# Minibinder variants against a head-to-tail stopper

The target is a head-to-tail stopper from Microbacteriaceae, and the sequence shown may be one domain of it.

Target sequence: MRLPDYFTPHTVEIRPLKSGGGMGGGYGQPRTVRAWVVDEQQTVATAVDSETLSSGTVSIEIDEVVPLGSLVTVWKGRPRQREAAVISVETFDHERLPSYQTLYLK

The starting design is a helical minibinder of 67 residues: SEEEDEEMLDELDEIADEIDEVVEEDLEEAQALARKGWKIFVKLMKNPAKRKEASFRMIRVMDAIQQ

In silico complex, binder last:
């Protein structure tokens, strides 16, 4: 099941990290994606650290391809605008409920 | 806590009931309620022990908004 439009009232800009580029390397073309953005500090586990602080989350359609380290701009054009790297991704894939992924931002 | 999780599960039930009452007359209010339920659901899903119960209630919420 797809995310209903009323679950994704926000938009974000994603610059996907290119394969082989590494941190500070090449990024792909930016794209605008419908999302639910929450600014909330919380601790998340990453591939190399069991406790890393996240500044917020971005929930989007499960089929969007967003490599770890991709840059996400939230609140574009607003006073709270910021850009942050994706440090962790959680997926929820369900038969009867909307499927989605949550990008945890540094 | 277990008590906070049970309160959130109850809140999902209440949200589904509220949506059933308003959806035909005020779709915007019903959608706001469903989004509130979604936020609660996402929190509950962080607890593996509550995933089944949370999913059941969120299905009620979705059924109510999509009728």
């Amino acid at each position: 099941m797809r995310l209903p439009d009323y679950f994704t009232p926000h938009t974000v800009e994603i610059r996907p990290l290119k394969s082989g580029g590494g941190m500070g390397g090449g990024y792909g073309q930016p794209r605008t994606v419908r999302a639910w953005v929450v600014d909330e500090q919380q601790t998340v586990a990453t591939a190399v650290d069991s406790e890393t602080l996240s500044s917020g989350t971005v929930s989007i359609e499960i089929d969007e391809v967003v490599p770890l380290g991709s840059l996400v701009t939230v609140w574009k054009g607003r006073p709270r605008q910021r850009e942050a790297a994706v440090i962790s991704v959680e997926t929820f894939d369900h038969e009867r409920l909307p499927s989605y992924q949550t990008l945890y931002l540094k | 806590s277990e008590e906070e999780d049970e309160e959130m599960l109850d809140e999902l039930d209440e949200i589904a009931d509220e949506i059933d009452e308003v959806v035909e007359e005020d779709l915007e209010e019903a959608q706001a309620l469903a989004r509130k339920g979604w936020k609660i659901f996402v929190k509950l899903m962080k607890n593996p022990a509550k995933r089944k119960e949370a999913s059941f209630r969120m299905i009620r919420v979705m059924d109510a908004i999509q009728q």

The site on the target combines helical residues Tyr6 and Phe7, strand residues Trp36, Gln42, Phe92 and Tyr100, and loop residues Met1, Leu3, Pro4, Pro9, His94, Arg96, Leu97 and Pro98. The binder meets it with helices 2 and 3.

All structures here are modelled, so every effect on binding is a prediction rather than a measurement. Each mutant is made from and compared with the reference, the best design so far, and a mutation is carried forward only when its mutant becomes the new reference.

Mutant 1. Serine in place of Gln31 is predicted to underperform the reference. Both side chains rest against the target's Tyr6 from helix 2. Serine is shorter and less inclined to form a helix, so it may cover the ring less well or hold the helix less firmly.

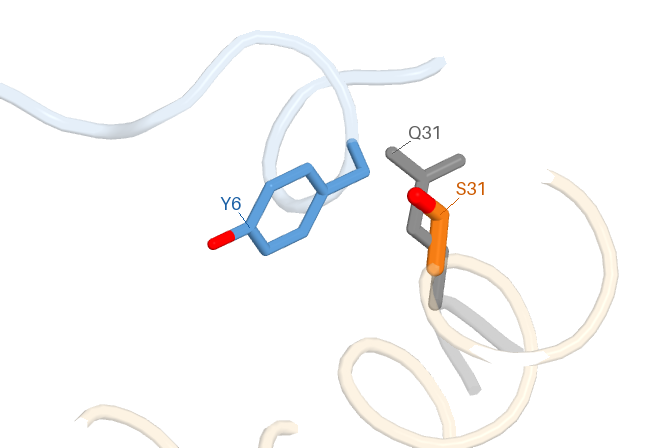
Serine in place of Gln31 beside target Tyr6, with the old side chain in gray, the new one in orange and the target in blue. Here and below, any dashes link polar atoms that lie close in one sampled model; a bond that most other predictions lack is treated as absent in the text.

Mutant 2. If the binder takes glycine in place of Ala34, its predicted engagement with the target is impaired. This helix 2 alanine grazes target Tyr6 and Phe7, and glycine only Phe7. Binder Trp38 loses target Leu3 and binder Asp63 loses its salt bridge to target Arg96, although binder Lys46 gains one to target Glu90. Glycine's flexibility probably loosens the helix.

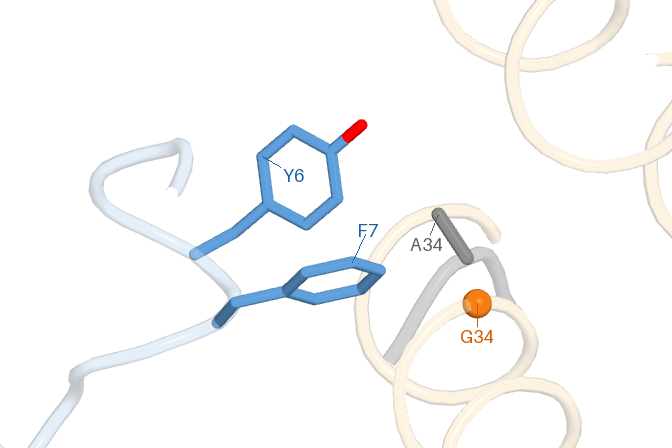
Glycine in place of Ala34, with target Tyr6 and Phe7.

Mutant 3. With phenylalanine in place of Val42, the design is expected to be an inferior binder. Valine, on helix 2, sits against target Trp36, whereas phenylalanine meets target Tyr100 instead. Binder Trp38 also parts from target Leu3, suggesting that the rigid ring disturbs its neighbour one turn away.

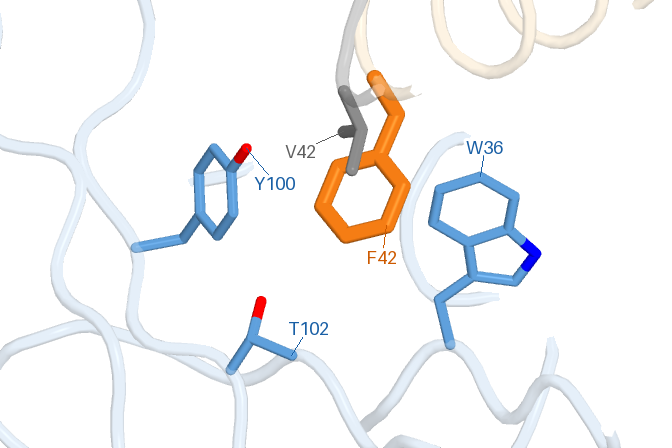
Phenylalanine in place of Val42, with target Trp36, Tyr100 and Thr102.

Mutant 4. Our calculations indicate that asparagine in place of Gln66 favors complex formation. At the end of helix 3, glutamine just brushes target Met1, and the shorter amide brushes both Met1 and Tyr6. Such faint contacts do not explain the gain. This mutant becomes the reference.

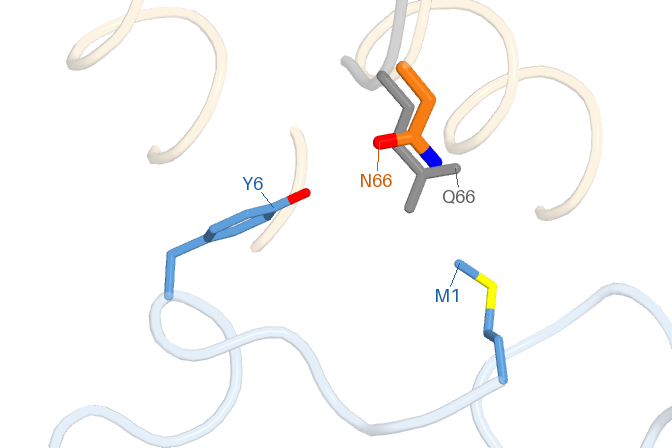
Asparagine in place of Gln66, with target Met1 and Tyr6.

Mutant 5. Asparagine in place of Lys46 seems to hurt predicted binding. Lysine reaches from helix 2 to hydrogen-bond with target Gln42, while asparagine, probably too short for the gap, finds no lasting partner. Binder Trp38 also loses contact with target Trp36.

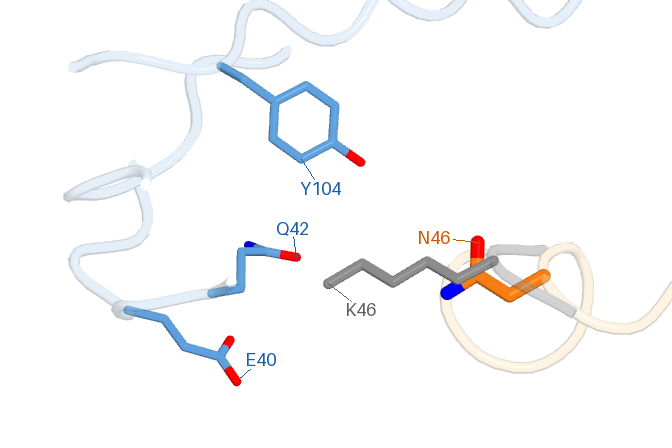
Asparagine in place of Lys46, with target Glu40, Gln42 and Tyr104.

Mutant 6. Methionine in place of Phe41 falls below the reference in the predictions. The helix 2 ring lies against target Phe92 and Leu97, but methionine only skims Leu97. Binder Arg35 picks up target Tyr6 without making up the difference. This patch appears to need the breadth of a ring as well as hydrophobicity.

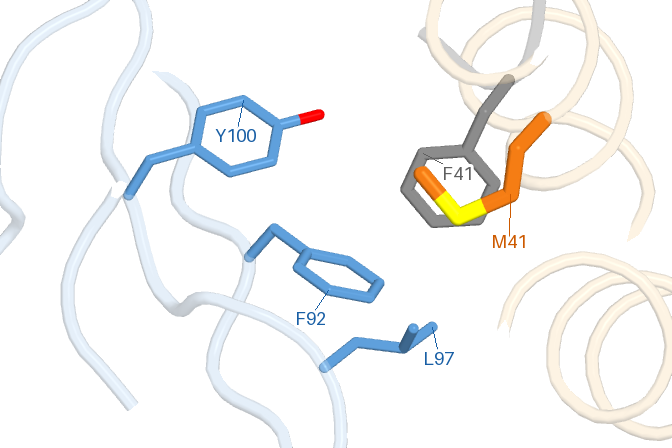
Methionine in place of Phe41, with target Phe92, Leu97 and Tyr100.

Mutant 7. If the binder, now carrying Asn66, takes glycine in place of Ala34, its modelled engagement is severely impaired. Again the light touch on target Tyr6 disappears and binder Trp38 loses target Leu3, though binder Arg35 gains packing against Tyr6. Alanine may matter more for steadying helix 2 than for its own small contacts.

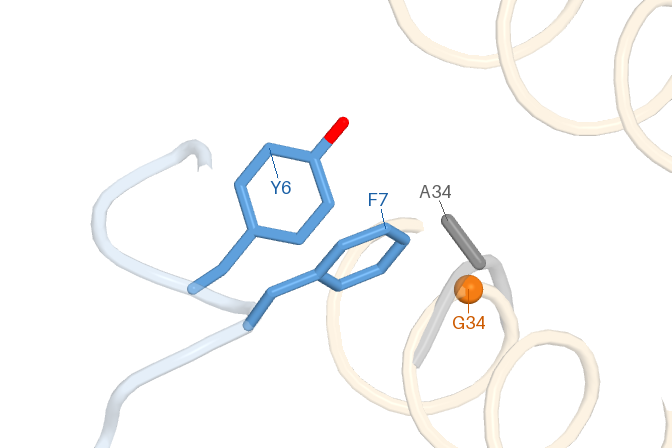
Glycine in place of Ala34, with target Tyr6 and Phe7.

Mutant 8. With glutamine in place of Met58, the design is predicted to be a far inferior binder. Methionine on helix 3 spans target Phe7 and Leu97, and glutamine keeps only Leu97. The two are similar in length, so the likely cost is placing a polar amide among hydrophobic groups that cannot hydrogen-bond with it.

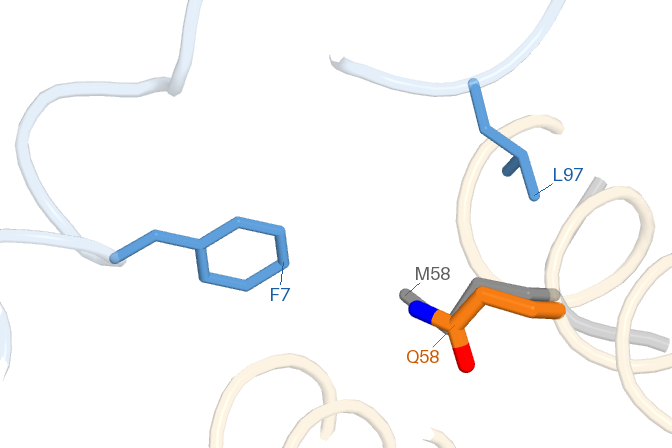
Glutamine in place of Met58, with target Phe7 and Leu97.

Mutant 9. Our calculations indicate that leucine in place of Asn66 is roughly neutral toward complex formation. Leucine settles against target Met1, which asparagine hardly reaches. However, binder Arg35 trades its hydrogen bond to the backbone of target Tyr6 for packing, and binder Phe41 loses target Phe92. These shifts may cancel, and Asn66 stays.

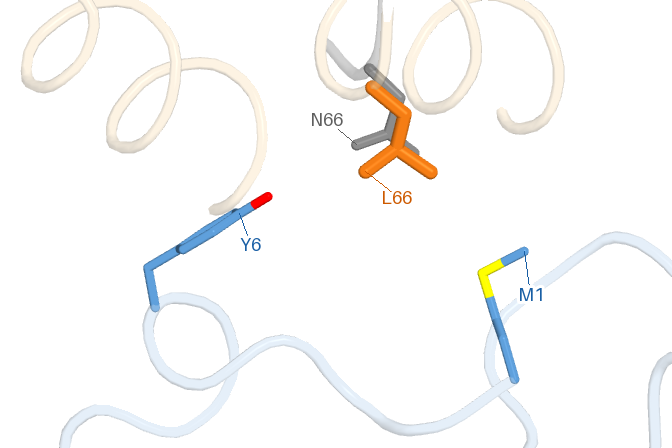
Leucine in place of Asn66, with target Met1 and Tyr6.

Mutant 10. Isoleucine in place of Asn66 seems to hurt in the models. Like leucine, it contacts target Met1, and binder Arg35 gains packing against target Tyr6, but here binder Trp38 loses target Trp36. Branching next to the backbone may suit this helix end less well.

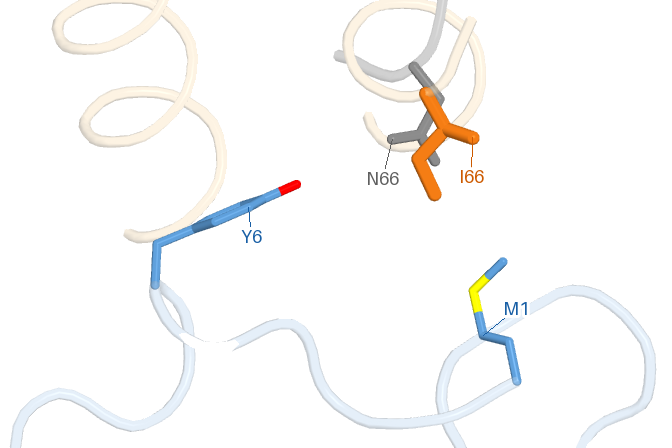
Isoleucine in place of Asn66, with target Met1 and Tyr6.

Mutant 11. Isoleucine in place of Ser55 is predicted to outperform the reference. Serine on helix 3 scarcely reaches target His94 and Leu97, whereas isoleucine fits against both and against Phe92. Binder Met62 gains Leu97 too. The larger nonpolar side chain probably fills space that serine leaves open. This mutant becomes the reference.

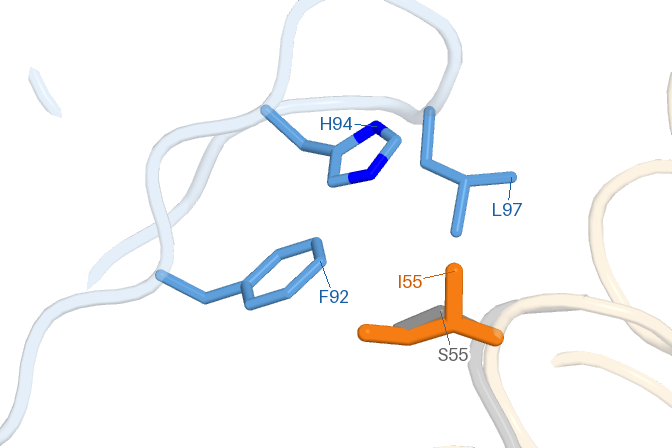
Isoleucine in place of Ser55, with target Phe92, His94 and Leu97.

Mutant 12. If the binder takes phenylalanine in place of Arg35, its predicted engagement is greatly enhanced. This helix 2 position gives up its hydrogen bond to the backbone of target Tyr6, keeps target Phe7 and Pro9, and adds Trp36. Binder Trp38 also gains target Pro98. A patch of aromatic and proline rings plausibly suits another ring better than a charge. This mutant becomes the reference.

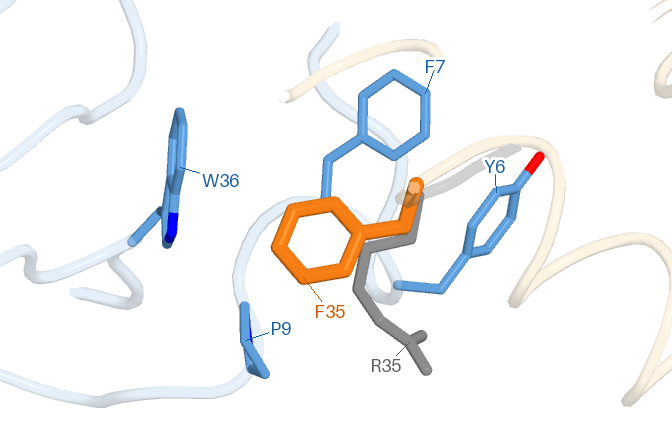
Phenylalanine in place of Arg35, with target Tyr6, Phe7, Pro9 and Trp36.

Mutant 13. With glutamate in place of Phe35, the design is expected to bind less well. Glutamate lies against target Tyr6 and Phe7 but misses Pro9 and Trp36, and binder Trp38 loses target Pro98. New contacts from binder Val42 to target Tyr100 and binder Met58 to target Phe7 do not compensate. A carboxylate is probably a poor cover for this nonpolar patch.

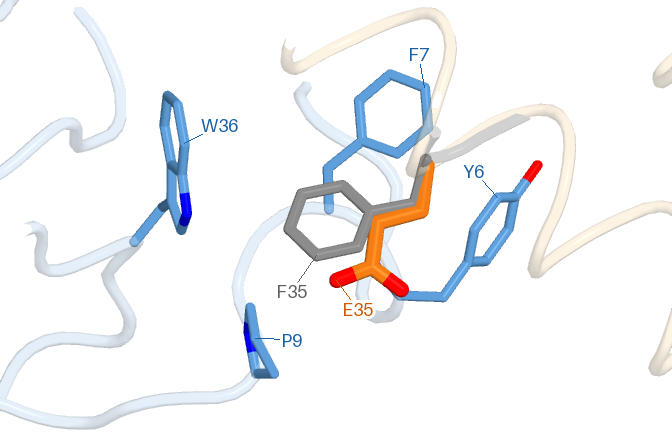
Glutamate in place of Phe35, with target Tyr6, Phe7, Pro9 and Trp36.

Mutant 14. Our calculations indicate that serine in place of Trp38 strongly disfavors complex formation. From helix 2, tryptophan contacts target Leu3, Phe7, Trp36, Pro98 and Tyr100. The serine mutant cannot be placed reliably on the target, so its contacts are unknown. The large indole appears to anchor the interface by joining separate parts of the site.

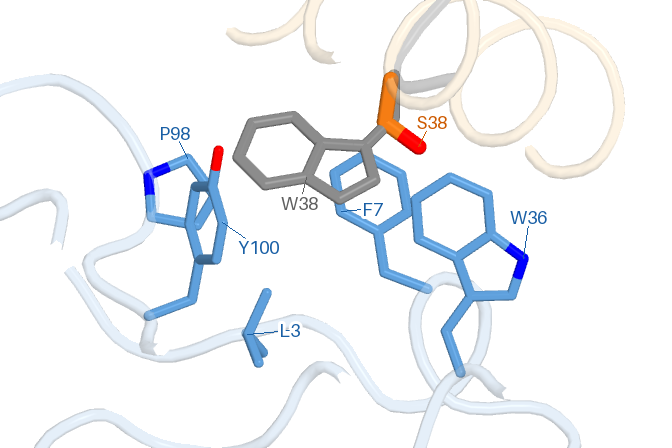
Serine in place of Trp38, laid onto the reference's pose, with target Leu3, Phe7, Trp36, Pro98 and Tyr100.

Mutant 15. Leucine in place of Ile55 seems to do little to predicted binding. Leucine retains target Phe92 while losing His94 and Leu97. Hydrophobic contact with Phe92 may therefore be the main contribution of this position. Ile55 stays.

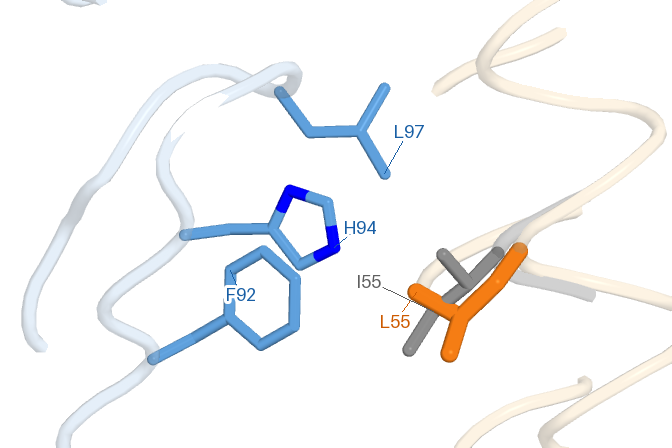
Leucine in place of Ile55, with target Phe92, His94 and Leu97.

Mutant 16. Phenylalanine in place of Met58 roughly matches the reference in the predictions. The ring keeps target Leu97 and adds Phe7. Binder Trp38 exchanges target Pro98 for Ser59, binder Val42 gains target Tyr100, and binder Ile59 loses target Arg96. The position appears to accept either large hydrophobic side chain, and Met58 stays.

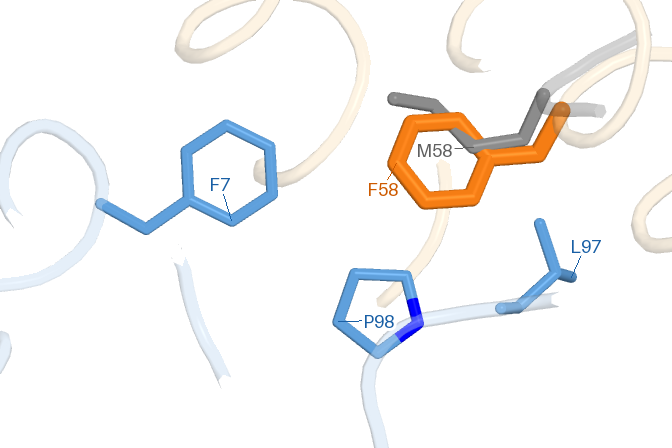
Phenylalanine in place of Met58, with target Phe7, Leu97 and Pro98.

Mutant 17. If the binder takes arginine in place of Val42, its modelled engagement is about preserved. Arginine lies along target Trp36 and Tyr100 and hydrogen-bonds to target Ser59, Tyr100 and Thr102, while binder Lys46 gains a salt bridge to target Glu40. The cost of ordering a long charged side chain and stripping its water may offset these bonds. Val42 stays.

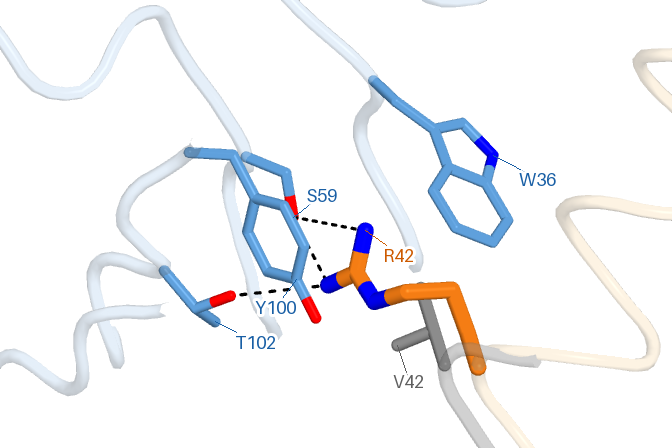
Arginine in place of Val42, with target Trp36, Ser59, Tyr100 and Thr102.

Mutant 18. With phenylalanine in place of Val42 in the present reference, the design is predicted to be a far inferior binder. The ring keeps target Trp36 and adds Phe7, Ser59 and Tyr100, and binder Lys46 pairs with target Glu40. However, binder Trp38 loses target Leu3 and Trp36, and binder Ala34 shifts from target Phe7 to Tyr6. Unlike flexible arginine, the ring probably crowds Trp38.

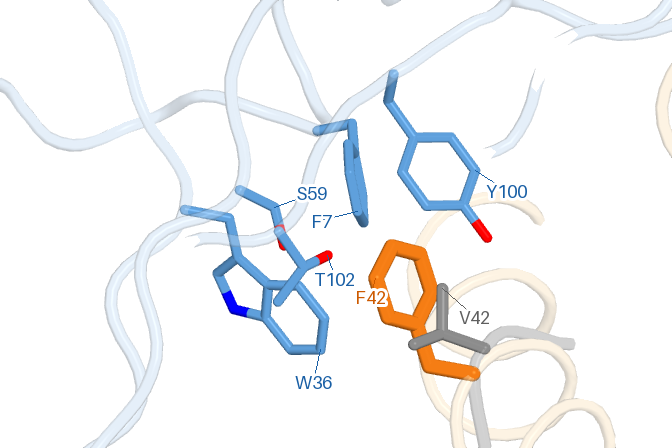
Phenylalanine in place of Val42, with target Phe7, Trp36, Ser59, Tyr100 and Thr102.

Mutant 19. Our calculations indicate that isoleucine in place of Phe35 disfavors complex formation. Like glutamate, it contacts target Tyr6 and Phe7 without reaching Pro9 or Trp36, and binder Trp38 loses target Pro98. Since isoleucine is also nonpolar, the ring's reach and flat shape appear to matter.

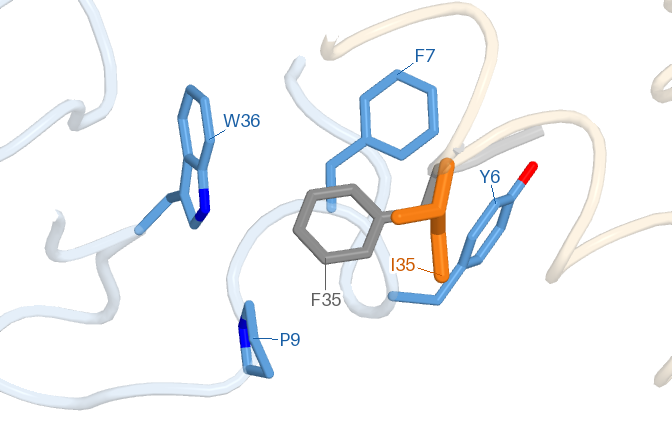
Isoleucine in place of Phe35, with target Tyr6, Phe7, Pro9 and Trp36.

The best design overall is mutant 12, which carries phenylalanine in place of Arg35, isoleucine in place of Ser55 and asparagine in place of Gln66. It is predicted to bind far better than the starting design, and its interface is modelled with confidence.

Final sequence: SEEEDEEMLDELDEIADEIDEVVEEDLEEAQALAFKGWKIFVKLMKNPAKRKEAIFRMIRVMDAINQ

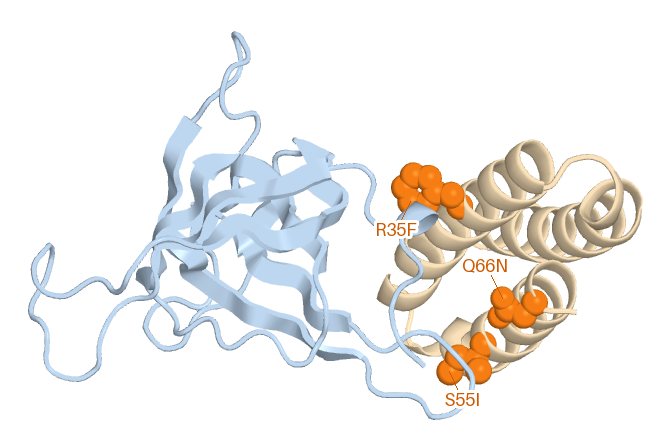
The whole final complex, with the target in pale blue, the binder in pale orange and the side chains that differ from the start as orange spheres.

Against this target, the predictions favor a broad hydrophobic face built around binder Trp38. On helix 2 they favor an aromatic ring at position 35, over target Phe7, Pro9 and Trp36, and another at 41, against target Phe92 and Leu97. Alanine suits position 34, compact valine or flexible arginine suits 42, and the long polar Gln31 and Lys46 do better than the shorter replacements tried. On helix 3, they favor isoleucine or leucine at 55, next to target Phe92, and methionine or phenylalanine at 58, next to target Leu97. Asparagine and leucine do about equally well at 66.

The predictions argue against shrinking binder Trp38 to serine, and against glycine at 34, a charged side chain or isoleucine at 35, methionine at 41, phenylalanine at 42, a polar amide at 58 and isoleucine at 66. Extra contacts alone do not ensure better predicted binding, especially when they come at the expense of the packing around Trp38.